# Editing a nanobody against a nitrite reductase small subunit

The target is the nitrite reductase (NADH) small subunit from Actinomycetota.

Target sequence, possibly a single domain of the protein: MTAIADPTWTLVGRVEDVPMLEGRTTAVDGRRIAIFRLPDGLAAIDAHCPHAAGPLADGIVADSCVTCPLHGRRFDLTTGLALNGDEAVAVHEIREEDGALWVRLA

Starting nanobody sequence: QVQLVETGGGLVQAGGSLRLSCAASGNLSIFNVVGWYRQAPGKQRELVAAITRKGSTNYADSVQGRFTISRDNAKNAVYLQMNSLTPEDTAVYFCNALRFVRTRGTSNPRYWGQGTQVTVSS

Structure prediction before any mutation:
Amino acid sequence: MTAIADPTWTLVGRVEDVPMLEGRTTAVDGRRIAIFRLPDGLAAIDAHCPHAAGPLADGIVADSCVTCPLHGRRFDLTTGLALNGDEAVAVHEIREEDGALWVRLA
Amino acid sequence: QVQLVETGGGLVQAGGSLRLSCAASGNLSIFNVVGWYRQAPGKQRELVAAITRKGSTNYADSVQGRFTISRDNAKNAVYLQMNSLTPEDTAVYFCNALRFVRTRGTSNPRYWGQGTQVTVSS
């Protein structure tokens, strides 16, 4: 089933709008989501660090992790867990179809 | 309310191995991520390894290549195989489980176990 045919998927943009190793913020059903482009795929997480609401889409992306720009919490983009604290963010489903990006909340 | 129970800790000689297990009072498969954390005396608790429901894993740099996290759905458990142990691995090890929720404004539930002591003697 394609993302267009399944109403739980939301069109959020195009892959070329997310540069390599960068993040962009979007919204799915009123929930703020950060989308990242990685060498081996795409990632989608909650947009704000639970520690101090830091904007994760603005963070430094390296080693499949994002580092929050406010206090340096580093989150693994596969697990959603902070590597240097007890914080966690939800990891959502993301896929690319013909250049279009689709997100499904976990 | 979910309770997590860690087992498998103990005293081991440097170079030895231990296997920790984490079980839940309910079905562990409802959790999107299960992680192992450890806390040594006087140090902050740190993430050691994590496994997602789909089987993706992550490891702290200090344990990469020596520790393996795995999931056994038939036994409703998540394991941490710890090989080539050194005294620096001495800590209380905690299991943590995280469930993602779709509801706006609701925190994702997290549950912690009580911990199991691992002591590696030189």

Every structure and binding outcome here comes from computation, and none from measurement.

## Round 1: A50N

A50N puts a polar amide in place of a methyl group in the binder's CDR2. The starting design, which is the first parent, has no reliable placement on the target, so A50 has no assignable contacts. Provided A50N is present, the binder's hold on the target is predicted to loosen. The variant cannot be placed reliably either, so contacts do not explain the result. A50 stays.

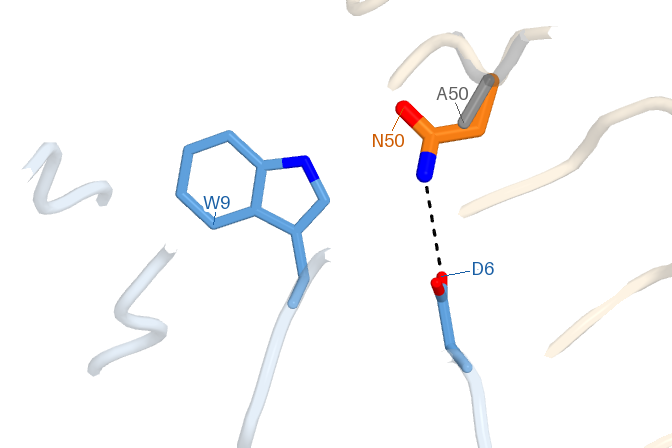
A50N near target D6 and W9, with the old binder laid onto the new pose, the old side chain in gray, the new one in orange and target residues in blue. Dashes in these pictures mark polar contacts in a single prediction; the description keeps to bonds found in a majority of the models.

## Round 2: V101G

V101G removes a branched side chain from CDR3, at a position whose contacts in the parent are unknown. In the V101G variant, the predicted hold on the target is stronger. A credible pose emerges, in which the backbone of binder G101 forms a hydrogen bond with target R31. Glycine can adopt backbone angles that valine disfavors, which may let the loop settle against the target. This variant becomes the parent.

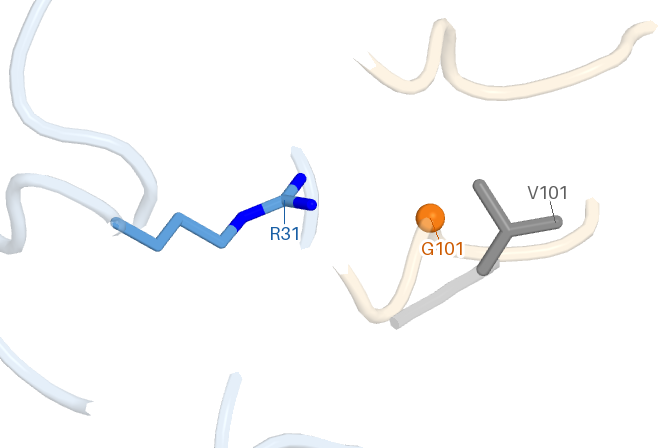
The binder edit V101G beside target R31.

## Round 3: R104T

R104T shortens and neutralizes a CDR3 arginine that rests against target G30 and hydrogen-bonds to its backbone. Swap in R104T and the binder is expected to bind much like the parent. Threonine keeps the hydrogen bond but not the packing. Binder Y37 also leaves target D86, and binder N108 loses its bond to target R31. The long, charged side chain seems dispensable in this setting, but the edit offers no gain and is not kept.

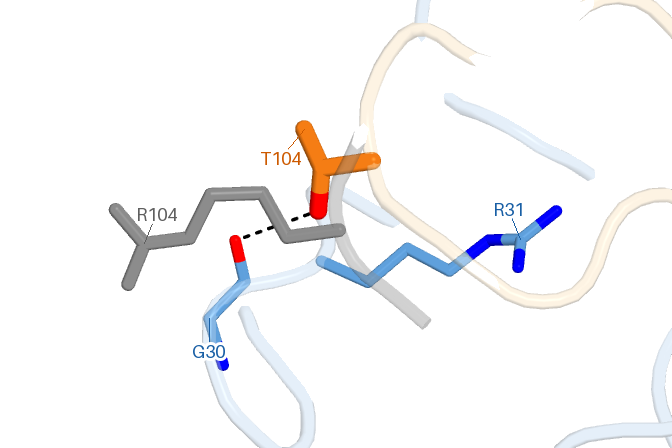
The binder edit R104T with target G30 and R31.

## Round 4: N58R/R110Q

N58R/R110Q adds a positive charge to CDR2 and removes one from CDR3. In the parent, binder N58 hydrogen-bonds to target D76, while binder R110 bonds to the backbone of target D86 and lies against A88. Versus the parent, N58R/R110Q is predicted to bind better.

R58 forms a salt bridge with target D76, packs along D76, T78 and T79, and hydrogen-bonds to the backbone of D63. Q110 keeps the bond to target D86 but gives up A88. Elsewhere, binder L98 meets target L81, while binder Y37, T52 and T103 lose their contacts with target D86, T79 and R31, respectively. The new charge pair is a plausible source of the gain, though this round cannot separate the edits. Both are carried forward.

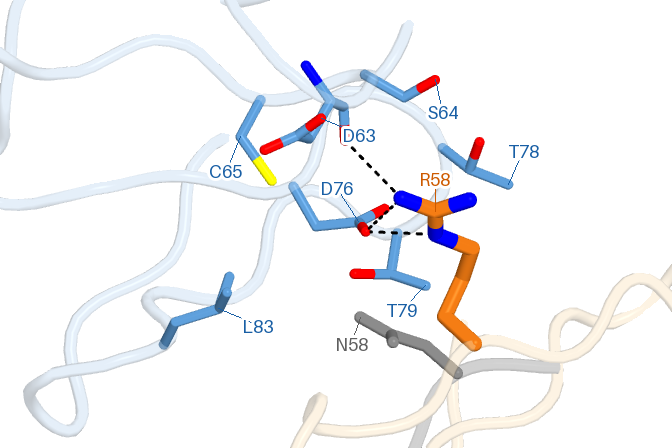
The binder edit N58R among target residues including D63, D76, T78 and T79.

## Round 5: R104Y

R104Y places an aromatic ring where the binder's arginine touches target G30 and bonds to its backbone. Provided R104Y is present, the modelled hold stays about the same. Tyrosine trades G30 for packing against target R31, and binder N108 loses a hydrogen bond to target D46. Together with R104T, this suggests that the position tolerates quite different side chains. The parent keeps R104.

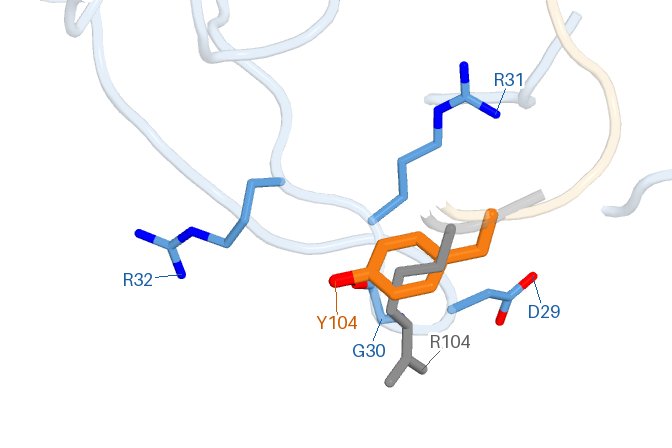
The binder edit R104Y with target D29, G30, R31 and R32.

## Round 6: K54D

K54D reverses the charge of a CDR2 lysine that forms a salt bridge with target E93. In the K54D variant, the computed hold on the target is weaker. Aspartate finds no lasting partner, although binder R58 gains a hydrogen bond to target T78. The likely cost is the broken salt bridge, perhaps compounded by repulsion between the acidic groups. K54 is retained.

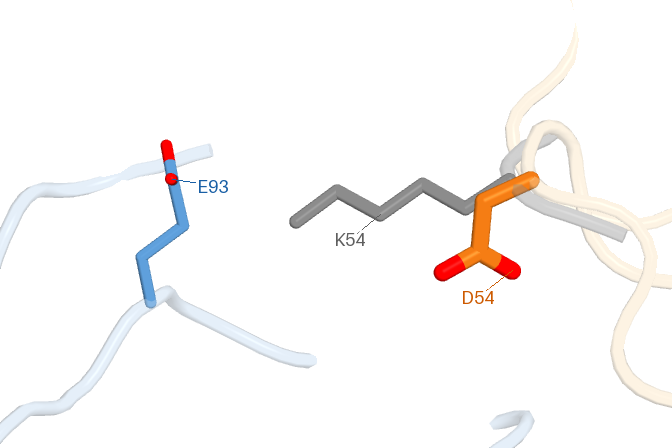
The binder edit K54D with target E93.

## Round 7: R102L

R102L substitutes a hydrophobic side chain for a CDR3 arginine that hydrogen-bonds to the backbone of target A106. Swap in R102L and the design ends up a far weaker binder in the prediction, with no dependable pose. Leucine's side chain cannot donate a hydrogen bond, so the edit may remove a tether between the loop and the end of the target chain. R102 stays.

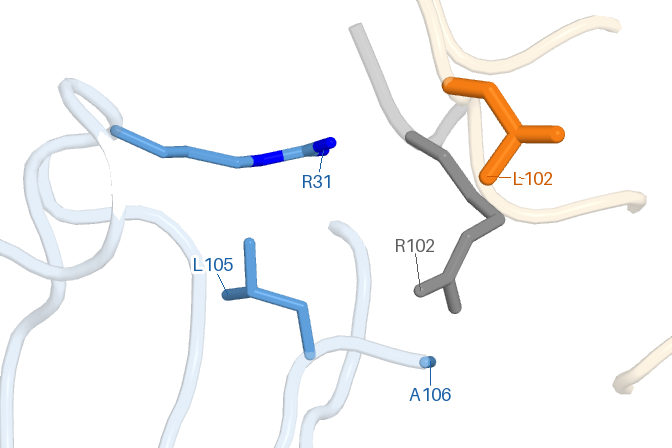
The binder edit R102L with target R31, L105 and A106.

## Round 8: N96G

N96G deletes a side chain at the base of CDR3 that only grazes target L81. Versus the parent, N96G is predicted to bind far worse, and the binder's placement becomes uncertain. So slight a contact does not explain so large a loss. The asparagine may instead support the shape of the loop, which glycine could loosen. The edit is discarded.

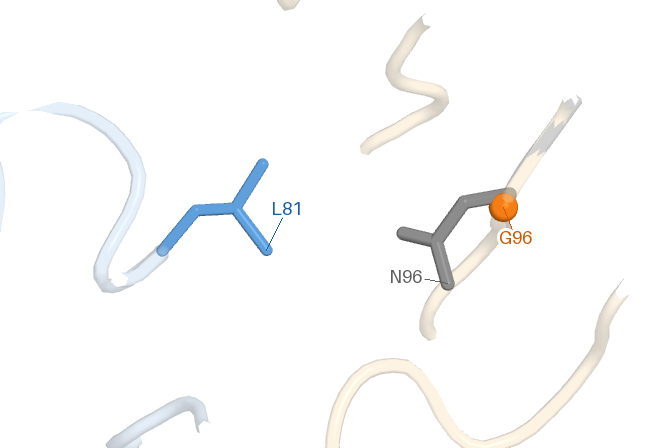
N96G near target L81, with the variant laid onto the earlier design's pose.

## Round 9: G105P

G105P introduces proline at a CDR3 position that has no persistent contact with the target. Provided G105P is present, the binder's hold is expected to tighten. Proline makes no persistent contact either, so the gain appears to be indirect. Its ring restricts the backbone and may bias the loop toward its bound shape. The G105P variant becomes the parent.

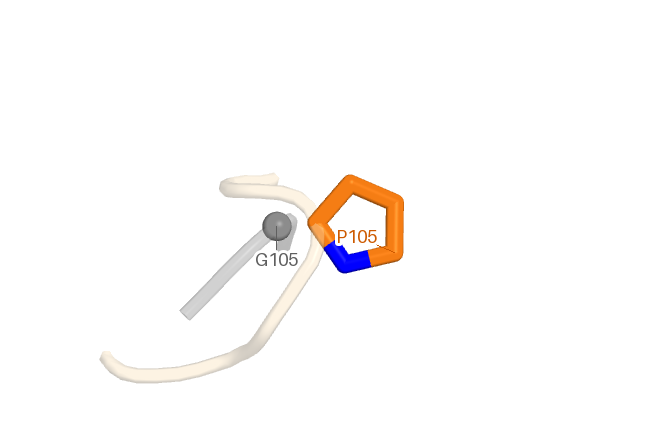
The binder edit G105P, with no target residue near enough to be drawn.

## Round 10: L98V

L98V shortens a CDR3 leucine that lies against target L81 and A88. In the L98V variant, the predicted hold is essentially unchanged. Valine still reaches A88 but not L81, while binder T52 gains contact with target T79 and binder N108 leaves target A90. These small shifts may offset one another, with the position remaining hydrophobic. The parent keeps L98.

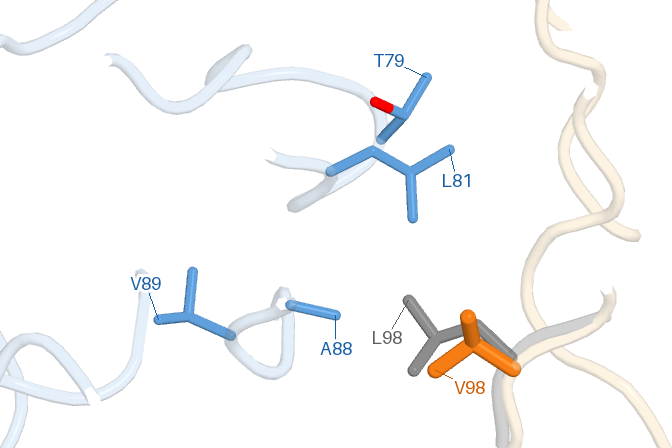
The binder edit L98V with target T79, L81, A88 and V89.

## Round 11: R58N

R58N restores the original CDR2 asparagine. The arginine it replaces pairs with target D76, packs along D76, T78 and T79, and bonds to the backbone of D63. Swap in R58N and the modelled binding ends up far weaker.

Asparagine manages only a hydrogen bond to target D76. Binder K54 loses its salt bridge to target E93 and binder Y37 its bond to the backbone of target A82, although binder R45 now pairs with target D86. Because position 58 changes alone, this round supports a major role for arginine, probably through both charge and reach. R58 remains.

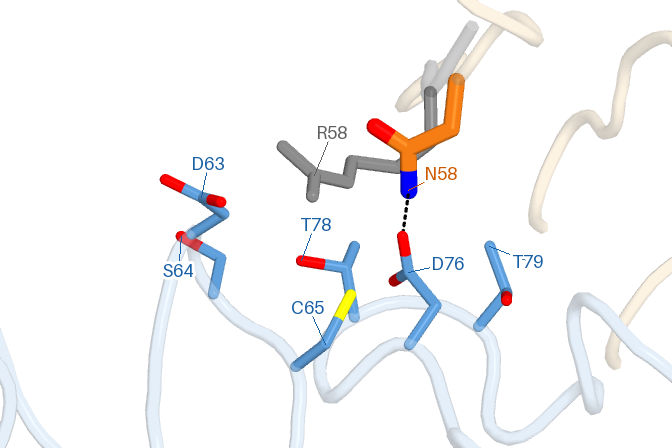
The binder edit R58N among target residues including D63, D76, T78 and T79.

## Round 12: L98K/F100G

L98K/F100G alters two hydrophobic CDR3 residues. Binder L98 touches target L81 and A88, and binder F100 sits against target A90, V91 and A106. Versus the parent, L98K/F100G is computed to bind far worse, and no trustworthy pose remains. A charge beside nonpolar residues and the removal of an aromatic ring could each disrupt the packing, and their shares cannot be told apart here. Neither edit is kept.

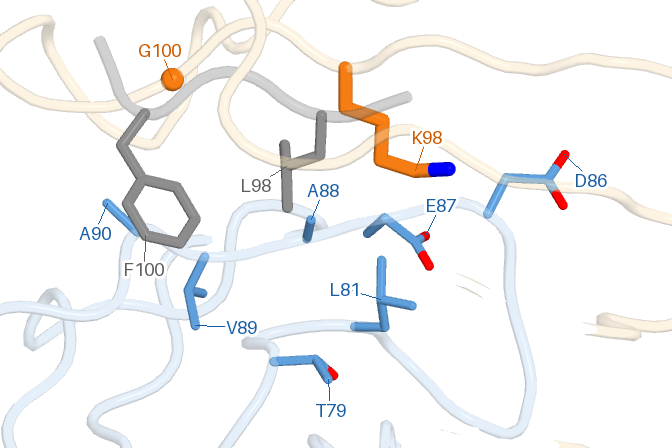
The binder edits L98K/F100G with target residues including L81, A88, V89 and A90.

## Round 13: F100W

F100W enlarges the binder's aromatic ring that rests on target A90, V91 and A106. Provided F100W is present, the hold on the target is predicted to loosen greatly. Tryptophan keeps those neighbors and adds target V89. However, binder Y37 and R58 lose their bonds to the backbones of target A82 and D63, respectively, and binder N108 leaves target A90. The larger ring may fit only by shifting the rest of the interface. F100 stays.

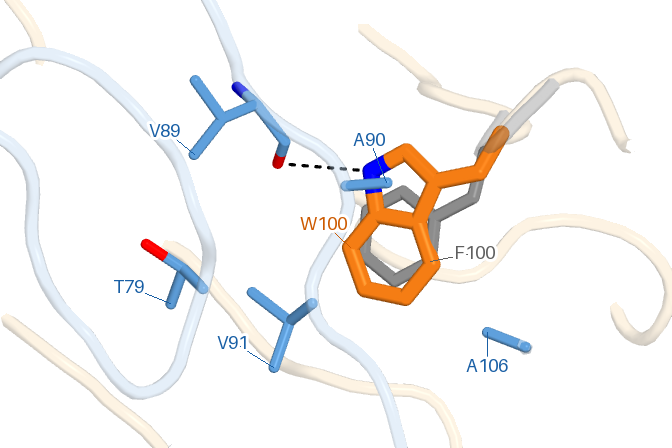
The binder edit F100W with target T79, V89, A90, V91 and A106.

## Round 14: T106Y

T106Y puts a large aromatic side chain in place of a CDR3 threonine that just brushes target R31 and D46. In the T106Y variant, the modelled hold is stronger.

Tyrosine packs against target R31 and L105 and hydrogen-bonds to both the side chain and backbone of target D29. Binder R104 gains packing and a salt bridge with D29, and binder R45 pairs with target D86. In exchange, binder Y37, L47 and R58 lose contacts with target A82, L83 and D63, respectively. Tyrosine probably spans a gap that threonine cannot, supplying a flat surface and a polar tip together. This variant becomes the parent.

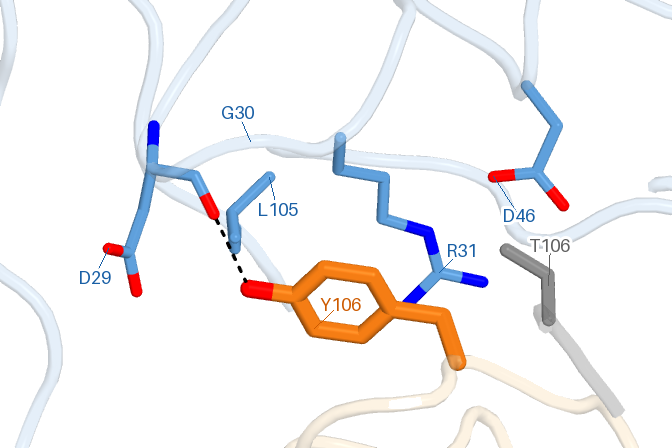
The binder edit T106Y with target D29, G30, R31, D46 and L105.

## Round 15: F100M

F100M exchanges the binder's ring against target A90, V91 and A106 for a flexible hydrophobic chain. Swap in F100M and the design is expected to be a far weaker binder. Methionine touches the same residues, so the contacts alone do not explain the loss. Taken with F100W, the result suggests that the site favors phenylalanine's particular size and rigid shape. The edit is dropped.

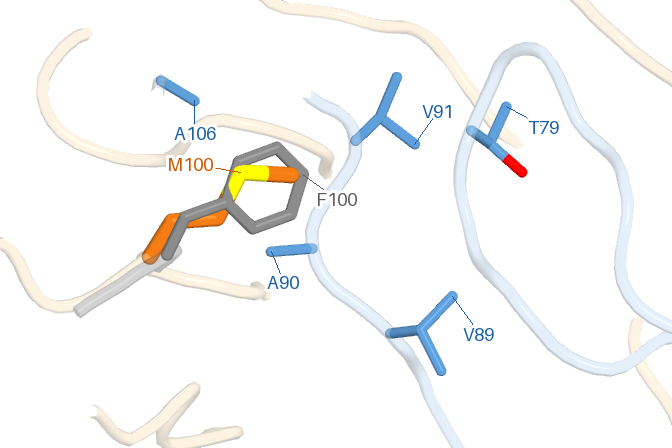
The binder edit F100M with target T79, V89, A90, V91 and A106.

## Round 16: A50W

A50W installs tryptophan where a CDR2 alanine touches target T79. Versus the parent, A50W is predicted to bind far worse. The ring contacts target D76, T79 and L81, but binder R58 stops packing against target T78 and T79, despite regaining its bond to the backbone of D63. Binder R45 also loses its salt bridge to target D86. Tryptophan probably competes with R58 for space, and a preference for a small residue would fit A50N too. A50 is retained.

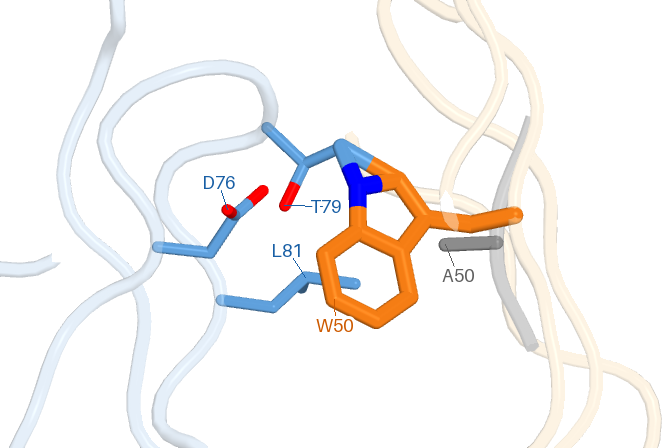
The binder edit A50W with target D76, T79 and L81.

## Round 17: G101L

G101L adds a side chain to the CDR3 glycine whose backbone bonds to target R31. Provided G101L is present, the computed hold loosens sharply. The backbone bond survives, and binder L98 and P105 gain packing against target L81 and R31, respectively. Binder R104, however, loses its hydrogen bond, packing and salt bridge with target D29. Since valine is also disfavored here, the loop may need a conformation most accessible to glycine. G101 stays.

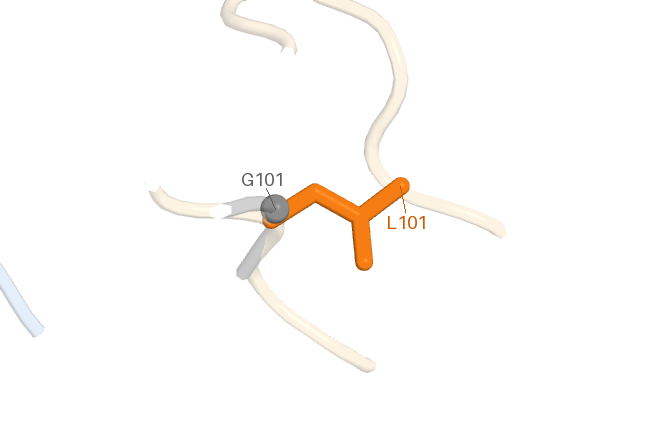
The binder edit G101L, with no target residue near enough to be drawn.

## What the target wants from a binder

The best design is the round 14 variant, which carries N58R/V101G/G105P/T106Y/R110Q. It is predicted to bind far better than the starting design, through a confidently modelled interface.

Final sequence: QVQLVETGGGLVQAGGSLRLSCAASGNLSIFNVVGWYRQAPGKQRELVAAITRKGSTRYADSVQGRFTISRDNAKNAVYLQMNSLTPEDTAVYFCNALRFGRTRPYSNPQYWGQGTQVTVSS

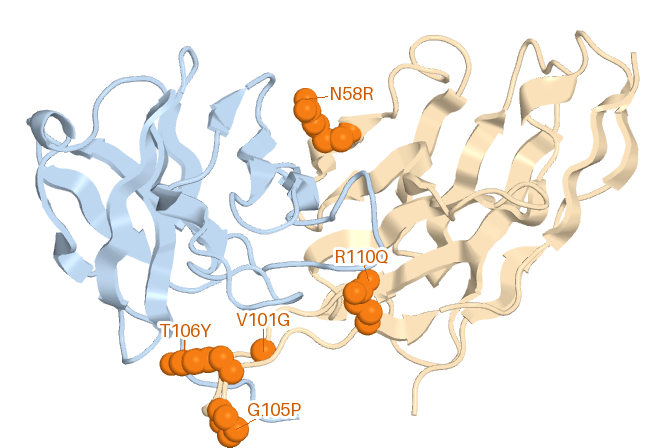
The whole final complex, with the target in pale blue, the binder in pale orange and the side chains that differ from the start as orange spheres.

The predictions favor closely fitted hydrophobic packing supported by positive charges. Binder position 100 is best as phenylalanine against target A90, V91 and A106, while position 98 accepts leucine or valine against target A88. Binder R58 and K54 pair with target D76 and E93. Binder R102 appears to anchor CDR3, and in the final model it bonds to the backbone of target A5 and lies against P7 and A106. Tyrosine at binder position 106 engages target D29, R31 and L105.

Loop shape seems to matter too, with N96, G101 and P105 favored in the binder. Position 104 tolerates threonine or tyrosine, although both comparisons precede its salt bridge with target D29. The models disfavor an acid at binder position 54, asparagine at 58, leucine at 102, added bulk at 50 or 101, and a larger or more flexible substitute for F100, even when the new side chain touches as much of the target as the old one.